The target is a VapC family toxin of a type II toxin-antitoxin system from Nevskiaceae, possibly a single domain of it.

Target sequence: MSVRYLLDTHVAVWAAVGDPRLKKGTRKRLLDPANTLFLSAVSLQEIAIKFAQPNRGDPLPFSATEALRIFTEMGCAFVDIRPVHAAGVEDLPALHADPFDRLLLAQARCEGLTLLTADTKLLAYGHGVIAA

Starting antibody Fv, with heavy (H:) and light (L:) chains each numbered sequentially: VH: EVQLVESGGSVVQPGRALRLSCAASGITSGIYQEYWVRQAPGKGLEWLGVIFSLSGSTYYADSVKGRFTISRDNSKNTLYLQMNSLRIEDTAVYYCAKMEFDVNILLFTSSVWGQGTTVTVSS VL: QSVLTQPRSVSGSPGQSVTISCTGTSSDDDDFNYVSWYQQHPGKAPKFMIYDDTKRASGVPDRFSGSKSGNTASLIISGLQAEDEADYYCSSLASTTKLVFGGGTQLTVL

Folding the sequences together gives this model.
Amino acid sequence: MSVRYLLDTHVAVWAAVGDPRLKKGTRKRLLDPANTLFLSAVSLQEIAIKFAQPNRGDPLPFSATEALRIFTEMGCAFVDIRPVHAAGVEDLPALHADPFDRLLLAQARCEGLTLLTADTKLLAYGHGVIAA
Amino acid sequence: EVQLVESGGSVVQPGRALRLSCAASGITSGIYQEYWVRQAPGKGLEWLGVIFSLSGSTYYADSVKGRFTISRDNSKNTLYLQMNSLRIEDTAVYYCAKMEFDVNILLFTSSVWGQGTTVTVSS
Amino acid sequence: QSVLTQPRSVSGSPGQSVTISCTGTSSDDDDFNYVSWYQQHPGKAPKFMIYDDTKRASGVPDRFSGSKSGNTASLIISGLQAEDEADYYCSSLASTTKLVFGGGTQLTVL
Repeated sequence: MSVRYLLDTHVAVWAAVGDPRLKKGTRKRLLDPANTLFLSAVSLQEIAIKFAQPNRGDPLPFSATEALRIFTEMGCAFVDIRPVHAAGVEDLPALHADPFDRLLLAQARCEGLTLLTADTKLLAYGHGVIAA
Repeated sequence: EVQLVESGGSVVQPGRALRLSCAASGITSGIYQEYWVRQAPGKGLEWLGVIFSLSGSTYYADSVKGRFTISRDNSKNTLYLQMNSLRIEDTAVYYCAKMEFDVNILLFTSSVWGQGTTVTVSS
Repeated sequence: QSVLTQPRSVSGSPGQSVTISCTGTSSDDDDFNYVSWYQQHPGKAPKFMIYDDTKRASGVPDRFSGSKSGNTASLIISGLQAEDEADYYCSSLASTTKLVFGGGTQLTVL
């Protein structure tokens, strides 16, 4: 059974650079040819914003332009930001405050994708959210 | 074929600084990480830290954090280890290593090591 | 910081098989993952042998193999040869971006 995964930003970054925080089970799911990997334009914007912040406690390893190249090489398909995605955020219960993650979840629900995340707050939404 | 050559090892007094170099020859494109490892006389291998090729982000072992800094000069294809406030226990052979990342399997699949340069810290 | 425990020494005769163990310390949140094995001859740099627990690095003879079960990884060397006499180190990724090495195992071929 194939799964259409939308990667949260951290999972995508970890996969792209071989970060040890990516669990072996998650890596196997990402490499399974039956599955399709999606990355949101929201995640590229998040990377661009956070890469520009040089004094972060957890610095990003690459710019958004570099990330786009790497995600393309990984075989990711991209999800554009649409008005229905942005509006859909208002339907989410107030379980998580991060606007990037809330938009990712709204996109996943609108597009019938499974959000793959390590964030326990996102897992609390239940349907369509799978632990990385 | 990539080859790594360390240099800059010498005999220094405690409290002094020393900079090691790791010059790479051959093709070094792509996604990779480079790290330093040391081996004290008669002891095992100790990982010291890493630099990532794309971002330049660095991470360090607790034993050297705050005293050692890893950097890279891409124009010279050279990795550096700046060692400050040297201690007698820093006496070791210092190796550099490079691991290349394969995005098709999401793993580092090759590792090339230099032959090492010796640092001796004694009063 | 995770500690990787290896036996100090192992021995075997030419043509036999030996196993070198590497035991990790784990917590509920820490996995023993991404085990690599290195071979080091006296006075030489380490040579990359096994990665991702079981995968052989390029150019490594197939008599070298790796396995992992629970918190124990193993390097298995079959058909021992004189040139296999060396020190062997395991390494693993900690729960952070940090790598750790085991204490090393001296293999003697008698």

Every structure and effect described here comes from computational prediction rather than measurement.

## Variant 1

The binder bearing H:F108->L and L:Y34->H is predicted to fall far short of its parent, the starting design. L:Y34, in CDR-L1, packs against target P20 and hydrogen-bonds to the backbone of L22, while H:F108, in CDR-H3, only grazes V17. The variant has no reliable pose. The shorter histidine may miss the backbone, but either mutation could be responsible.

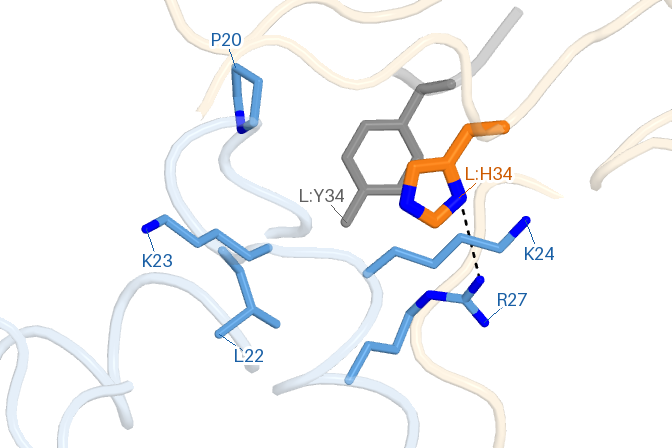
L:Y34->H near target P20 and L22, with the old side chain gray, the new one orange and target residues blue. Only one of the repeated predictions is pictured each time, with dashes for its possible hydrogen bonds; some don't hold up in repeat predictions, and the text doesn't count them.

## Variant 2

With H:L106->E and L:Y34->R, the modelled interaction suffers badly. H:L106, in CDR-H3, nestles among target A15, R27, L30, L31 and M74. No dependable pose emerges. Burying a charge in this mostly nonpolar pocket is probably costly, though the loss of the tyrosine against P20 may also contribute.

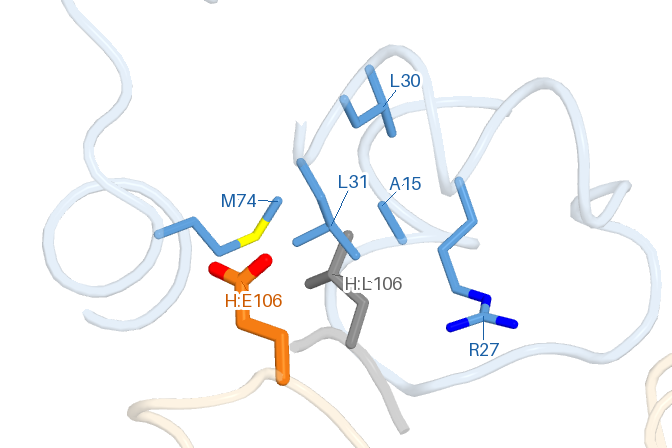
H:L106->E, laid onto the parent's pose, among target A15, R27, L30, L31 and M74.

## Variant 3

For predicted binding, H:Y59->E is detrimental. This CDR-H2 tyrosine only brushes target P59, and the variant cannot be placed with confidence. So light a contact does not explain the loss.

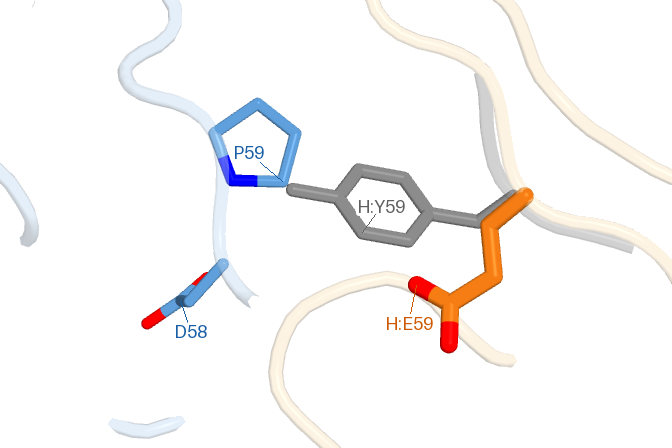
H:Y59->E, laid onto the parent's pose, beside target D58 and P59.

## Variant 4

The binder bearing H:V103->D is predicted to do far worse than the parent. The CDR-H3 valine rests on target E73 and M74, whereas the variant finds no convincing pose. Aspartate likely suits neither neighbor, repelling the glutamate and offering the methionine little nonpolar surface.

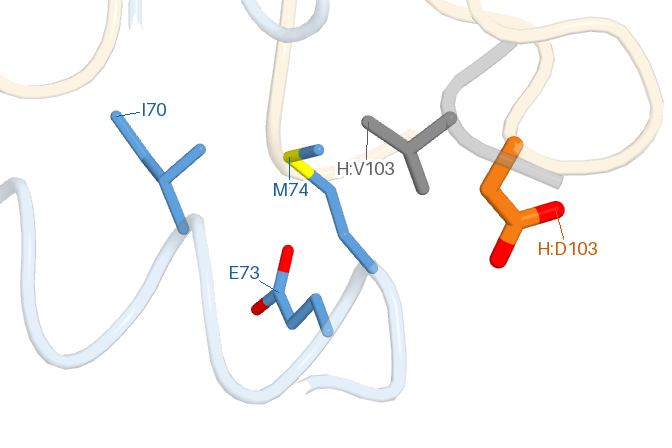
H:V103->D near target I70, E73 and M74.

## Variant 5

The computed interaction suffers with L:S95->Y and L:T97->V. Neither CDR-L3 residue touches the target consistently in the parent, and the variant's placement is uncertain, so the contacts offer no explanation.

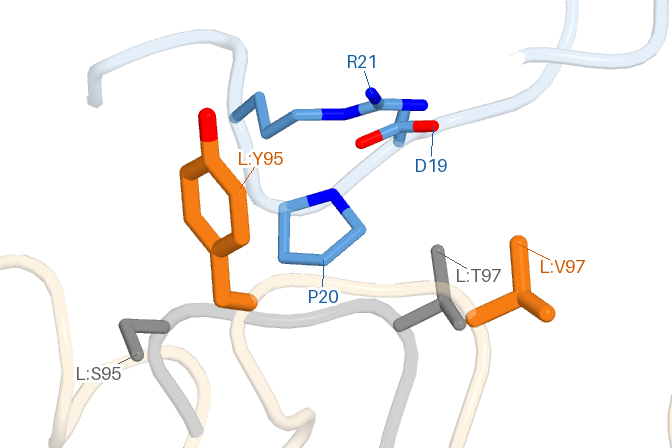
L:S95->Y and L:T97->V near target D19, P20 and R21.

## Variant 6

For binding to the target, H:L54->E is predicted to be beneficial. The CDR-H2 leucine lies against target F62 and I70. The glutamate leans on E66 instead, despite their like charges, while L:T96 gains hydrogen bonds to D19 and R21. The local contacts hardly explain the gain, which may come from a small shift of the whole binder. This variant becomes the parent.

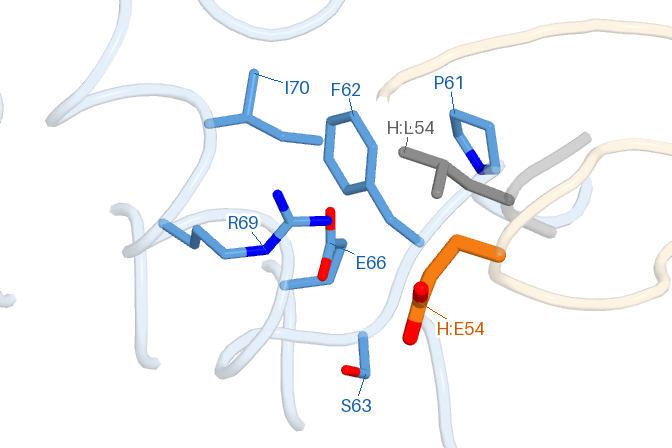
H:L54->E near target F62, E66, R69 and I70.

## Variant 7

The binder bearing H:L106->Y and H:L107->Y falls far below the parent in prediction. H:L106 fills the pocket by target L30 and L31, and H:L107 lies along R27. With both replaced, no trustworthy pose remains. The rings may be too bulky here, although their effects cannot be separated.

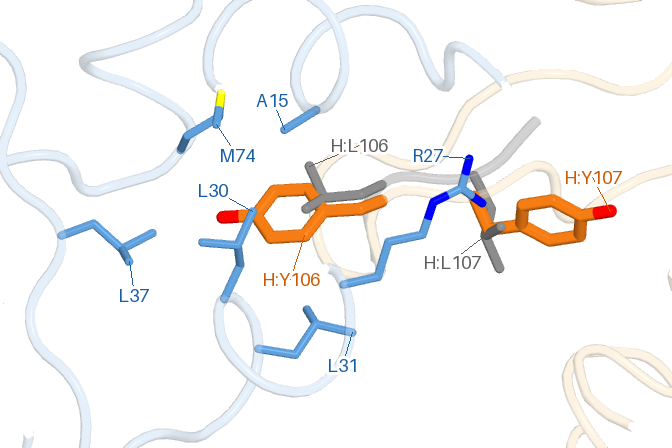
H:L106->Y and H:L107->Y near target A15, R27, L30, L31 and M74.

## Variant 8

The predicted interaction suffers severely with H:L107->D. An acid beside target R27 looks attractive, yet the variant has no well-defined pose. Arginine has a long hydrocarbon stem as well as a charge, and the leucine's packing may be worth more than an added ion pair.

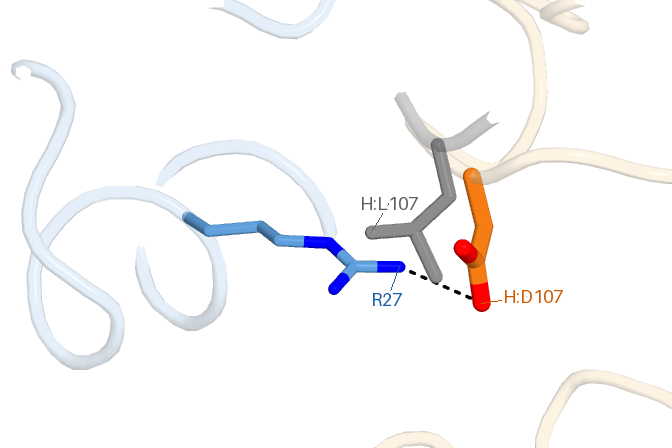
H:L107->D beside target R27.

## Variant 9

For modelled binding, H:F101->L with L:D52->V is strongly detrimental. H:F101, in CDR-H3, covers target A16, V17 and G18, and L:D52, in CDR-L2, forms salt bridges with K24 and R27. The variant does not settle into a reliable pose. Losing either the broad ring or the complementary charge could account for this.

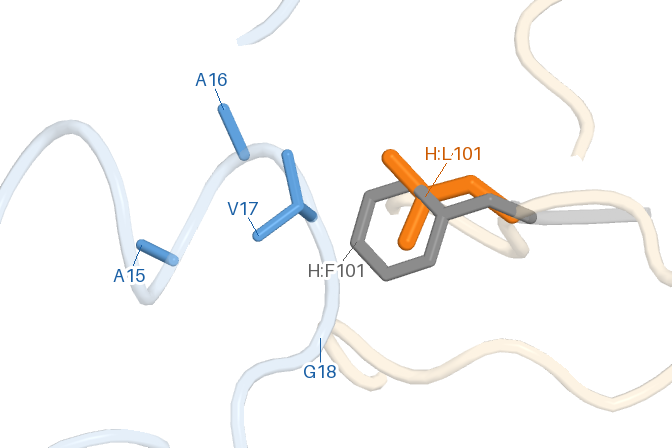
H:F101->L, laid onto the parent's pose, near target A16, V17 and G18.

## Variant 10

The binder bearing H:S57->R and H:I105->N is predicted to outperform the parent by a wide margin. In CDR-H2, the serine scarcely reaches target L60, but the longer arginine packs against F51 and hydrogen-bonds to its backbone. In CDR-H3, the isoleucine only skims R27 and L31, whereas the asparagine hydrogen-bonds to R27 through its own backbone. Both marginal positions gain definite contacts, and this comparison cannot divide the credit. Both mutations are carried into the new parent.

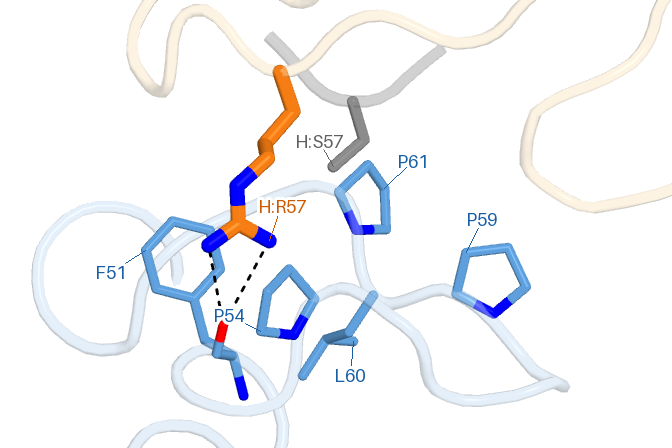
H:S57->R near target F51, P59, L60 and P61.

## Variant 11

The computed interaction suffers greatly with H:L106->S. The serine still touches target R27 and hydrogen-bonds to the backbone of A15, but gives up the packing on L30, L31 and M74. Elsewhere, H:Y59 gains a hydrogen bond to the L60 backbone and L:T97 leaves P59. The new bonds apparently cannot pay for an emptied hydrophobic pocket.

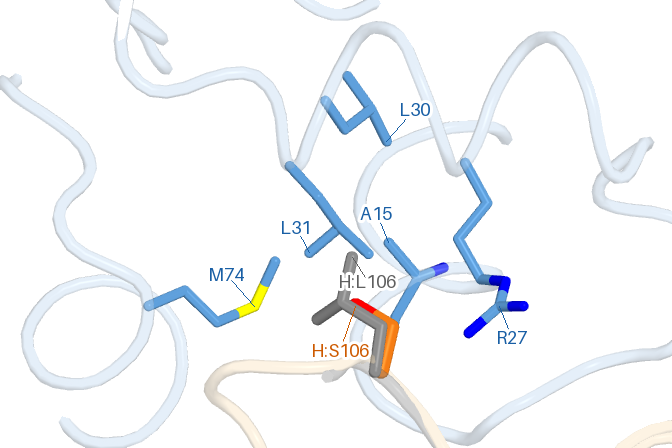
H:L106->S among target A15, R27, L30, L31 and M74.

## Variant 12

For predicted binding, H:R57->F is highly detrimental. The phenylalanine packs on target P59, losing both the arginine's contact with F51 and its hydrogen bond to that backbone. L:T97 also loses contact with P59. This single change suggests that the position needs reach and a hydrogen-bond donor, and that bulk alone is insufficient.

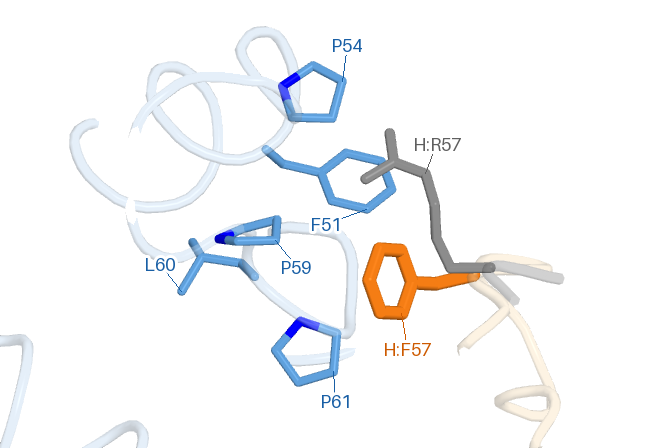
H:R57->F near target F51 and P59.

## Variant 13

The binder bearing H:V103->F and H:L107->D is predicted to underperform the parent. The phenylalanine keeps the valine's contacts with target E73 and M74 and adds I70, while the aspartate trades packing on R27 for a salt bridge. L:T96 gains a backbone hydrogen bond to D19, but H:L106 slips off A15.

H:L107->D is the likelier culprit, given its showing in variant 8. The loss is smaller here, but the parent also differs, so the phenylalanine cannot be credited with softening it.

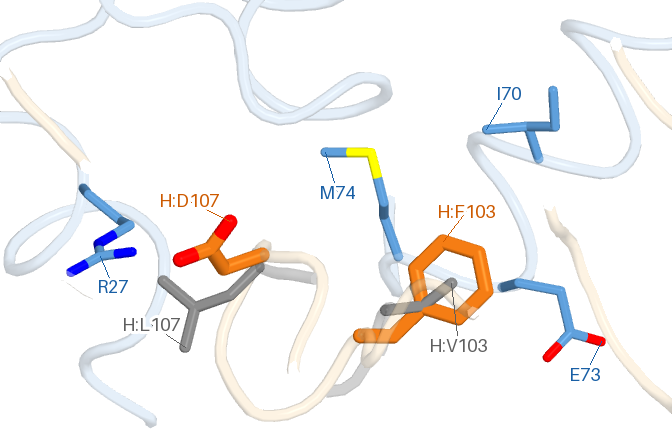
H:V103->F and H:L107->D near target R27, I70, E73 and M74.

## Variant 14

The modelled interaction suffers with H:E54->Y. In the current parent, the glutamate lies against target E66 and also forms a salt bridge with R69. Tyrosine packs on F62 and E66 but loses that bridge. Glutamate has now beaten both leucine and tyrosine, suggesting that this site favors an acid over nonpolar packing, even with E66 close by.

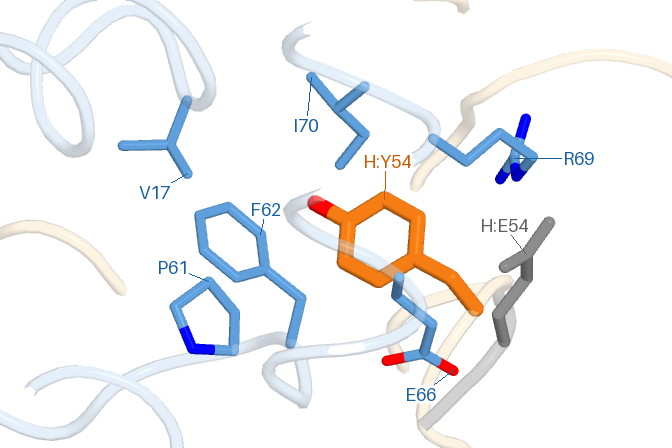
H:E54->Y near target F62, E66 and R69.

## Variant 15

For binding to the target, L:D53->Y with L:L93->S is predicted to be roughly neutral. In CDR-L2, the aspartate's salt bridge with target K24 disappears, and the tyrosine finds no lasting partner. In CDR-L3, the leucine's packing on P20 dwindles to a faint touch from serine.

Elsewhere, H:R57 and L:Y34 gain hydrogen bonds to the backbones of L60 and D19 respectively, while L:T96 leaves P61 and L:T97 leaves P59. The lost contacts may be dispensable, or offset by the gains. The parent is retained.

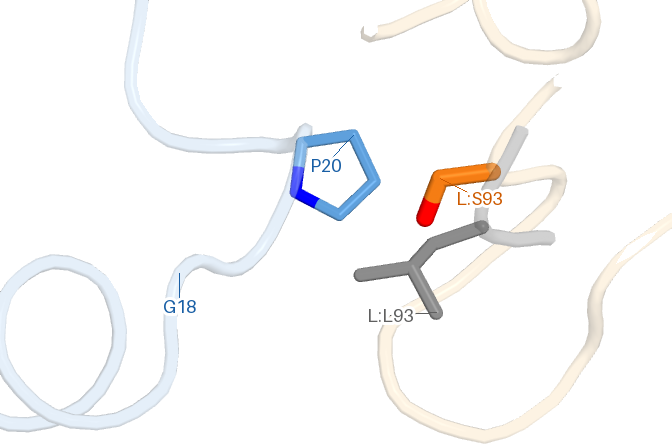
L:L93->S near target G18 and P20.

## What the target wants

The best design is variant 10, which carries H:L54->E, H:S57->R and H:I105->N. It is predicted to bind far better than the start, with moderate confidence in the modelled interface.

Final sequence: VH: EVQLVESGGSVVQPGRALRLSCAASGITSGIYQEYWVRQAPGKGLEWLGVIFSESGRTYYADSVKGRFTISRDNSKNTLYLQMNSLRIEDTAVYYCAKMEFDVNNLLFTSSVWGQGTTVTVSS VL: QSVLTQPRSVSGSPGQSVTISCTGTSSDDDDFNYVSWYQQHPGKAPKFMIYDDTKRASGVPDRFSGSKSGNTASLIISGLQAEDEADYYCSSLASTTKLVFGGGTQLTVL

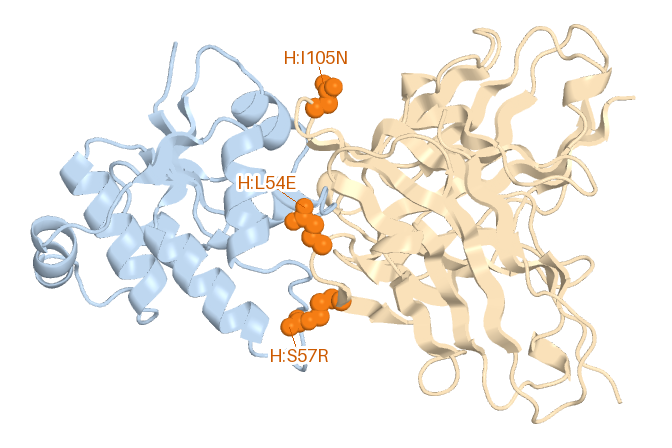
The final complex, with the target pale blue, the binder pale orange and the side chains that differ from the start as orange spheres.

The predictions favor a nonpolar CDR-H3 against the target's helices. Leucine at H:106 fills the pocket lined by A15, L30, L31 and M74, leucine at H:107 lies along R27, and valine at H:103 meets E73 and M74. In CDR-H2 they favor charged side chains: arginine at H:57 to reach the F51 backbone, and glutamate at H:54 near R69.

Asparagine at H:105 accompanies the largest predicted gain but is never tested alone. H:F101 over A16 to G18, L:Y34 against P20 and L:D52 beside R27 seem worth keeping, though they too are changed only in pairs. L:D53 and L:L93 appear more tolerant, at least when changed together.

The predictions argue against shrinking H:L106, placing acids at H:59, H:103 or H:107, and putting aromatic rings at H:54 or H:57. Above all, they disfavor giving up the CDR-H3 leucines' packing for a new hydrogen bond or salt bridge.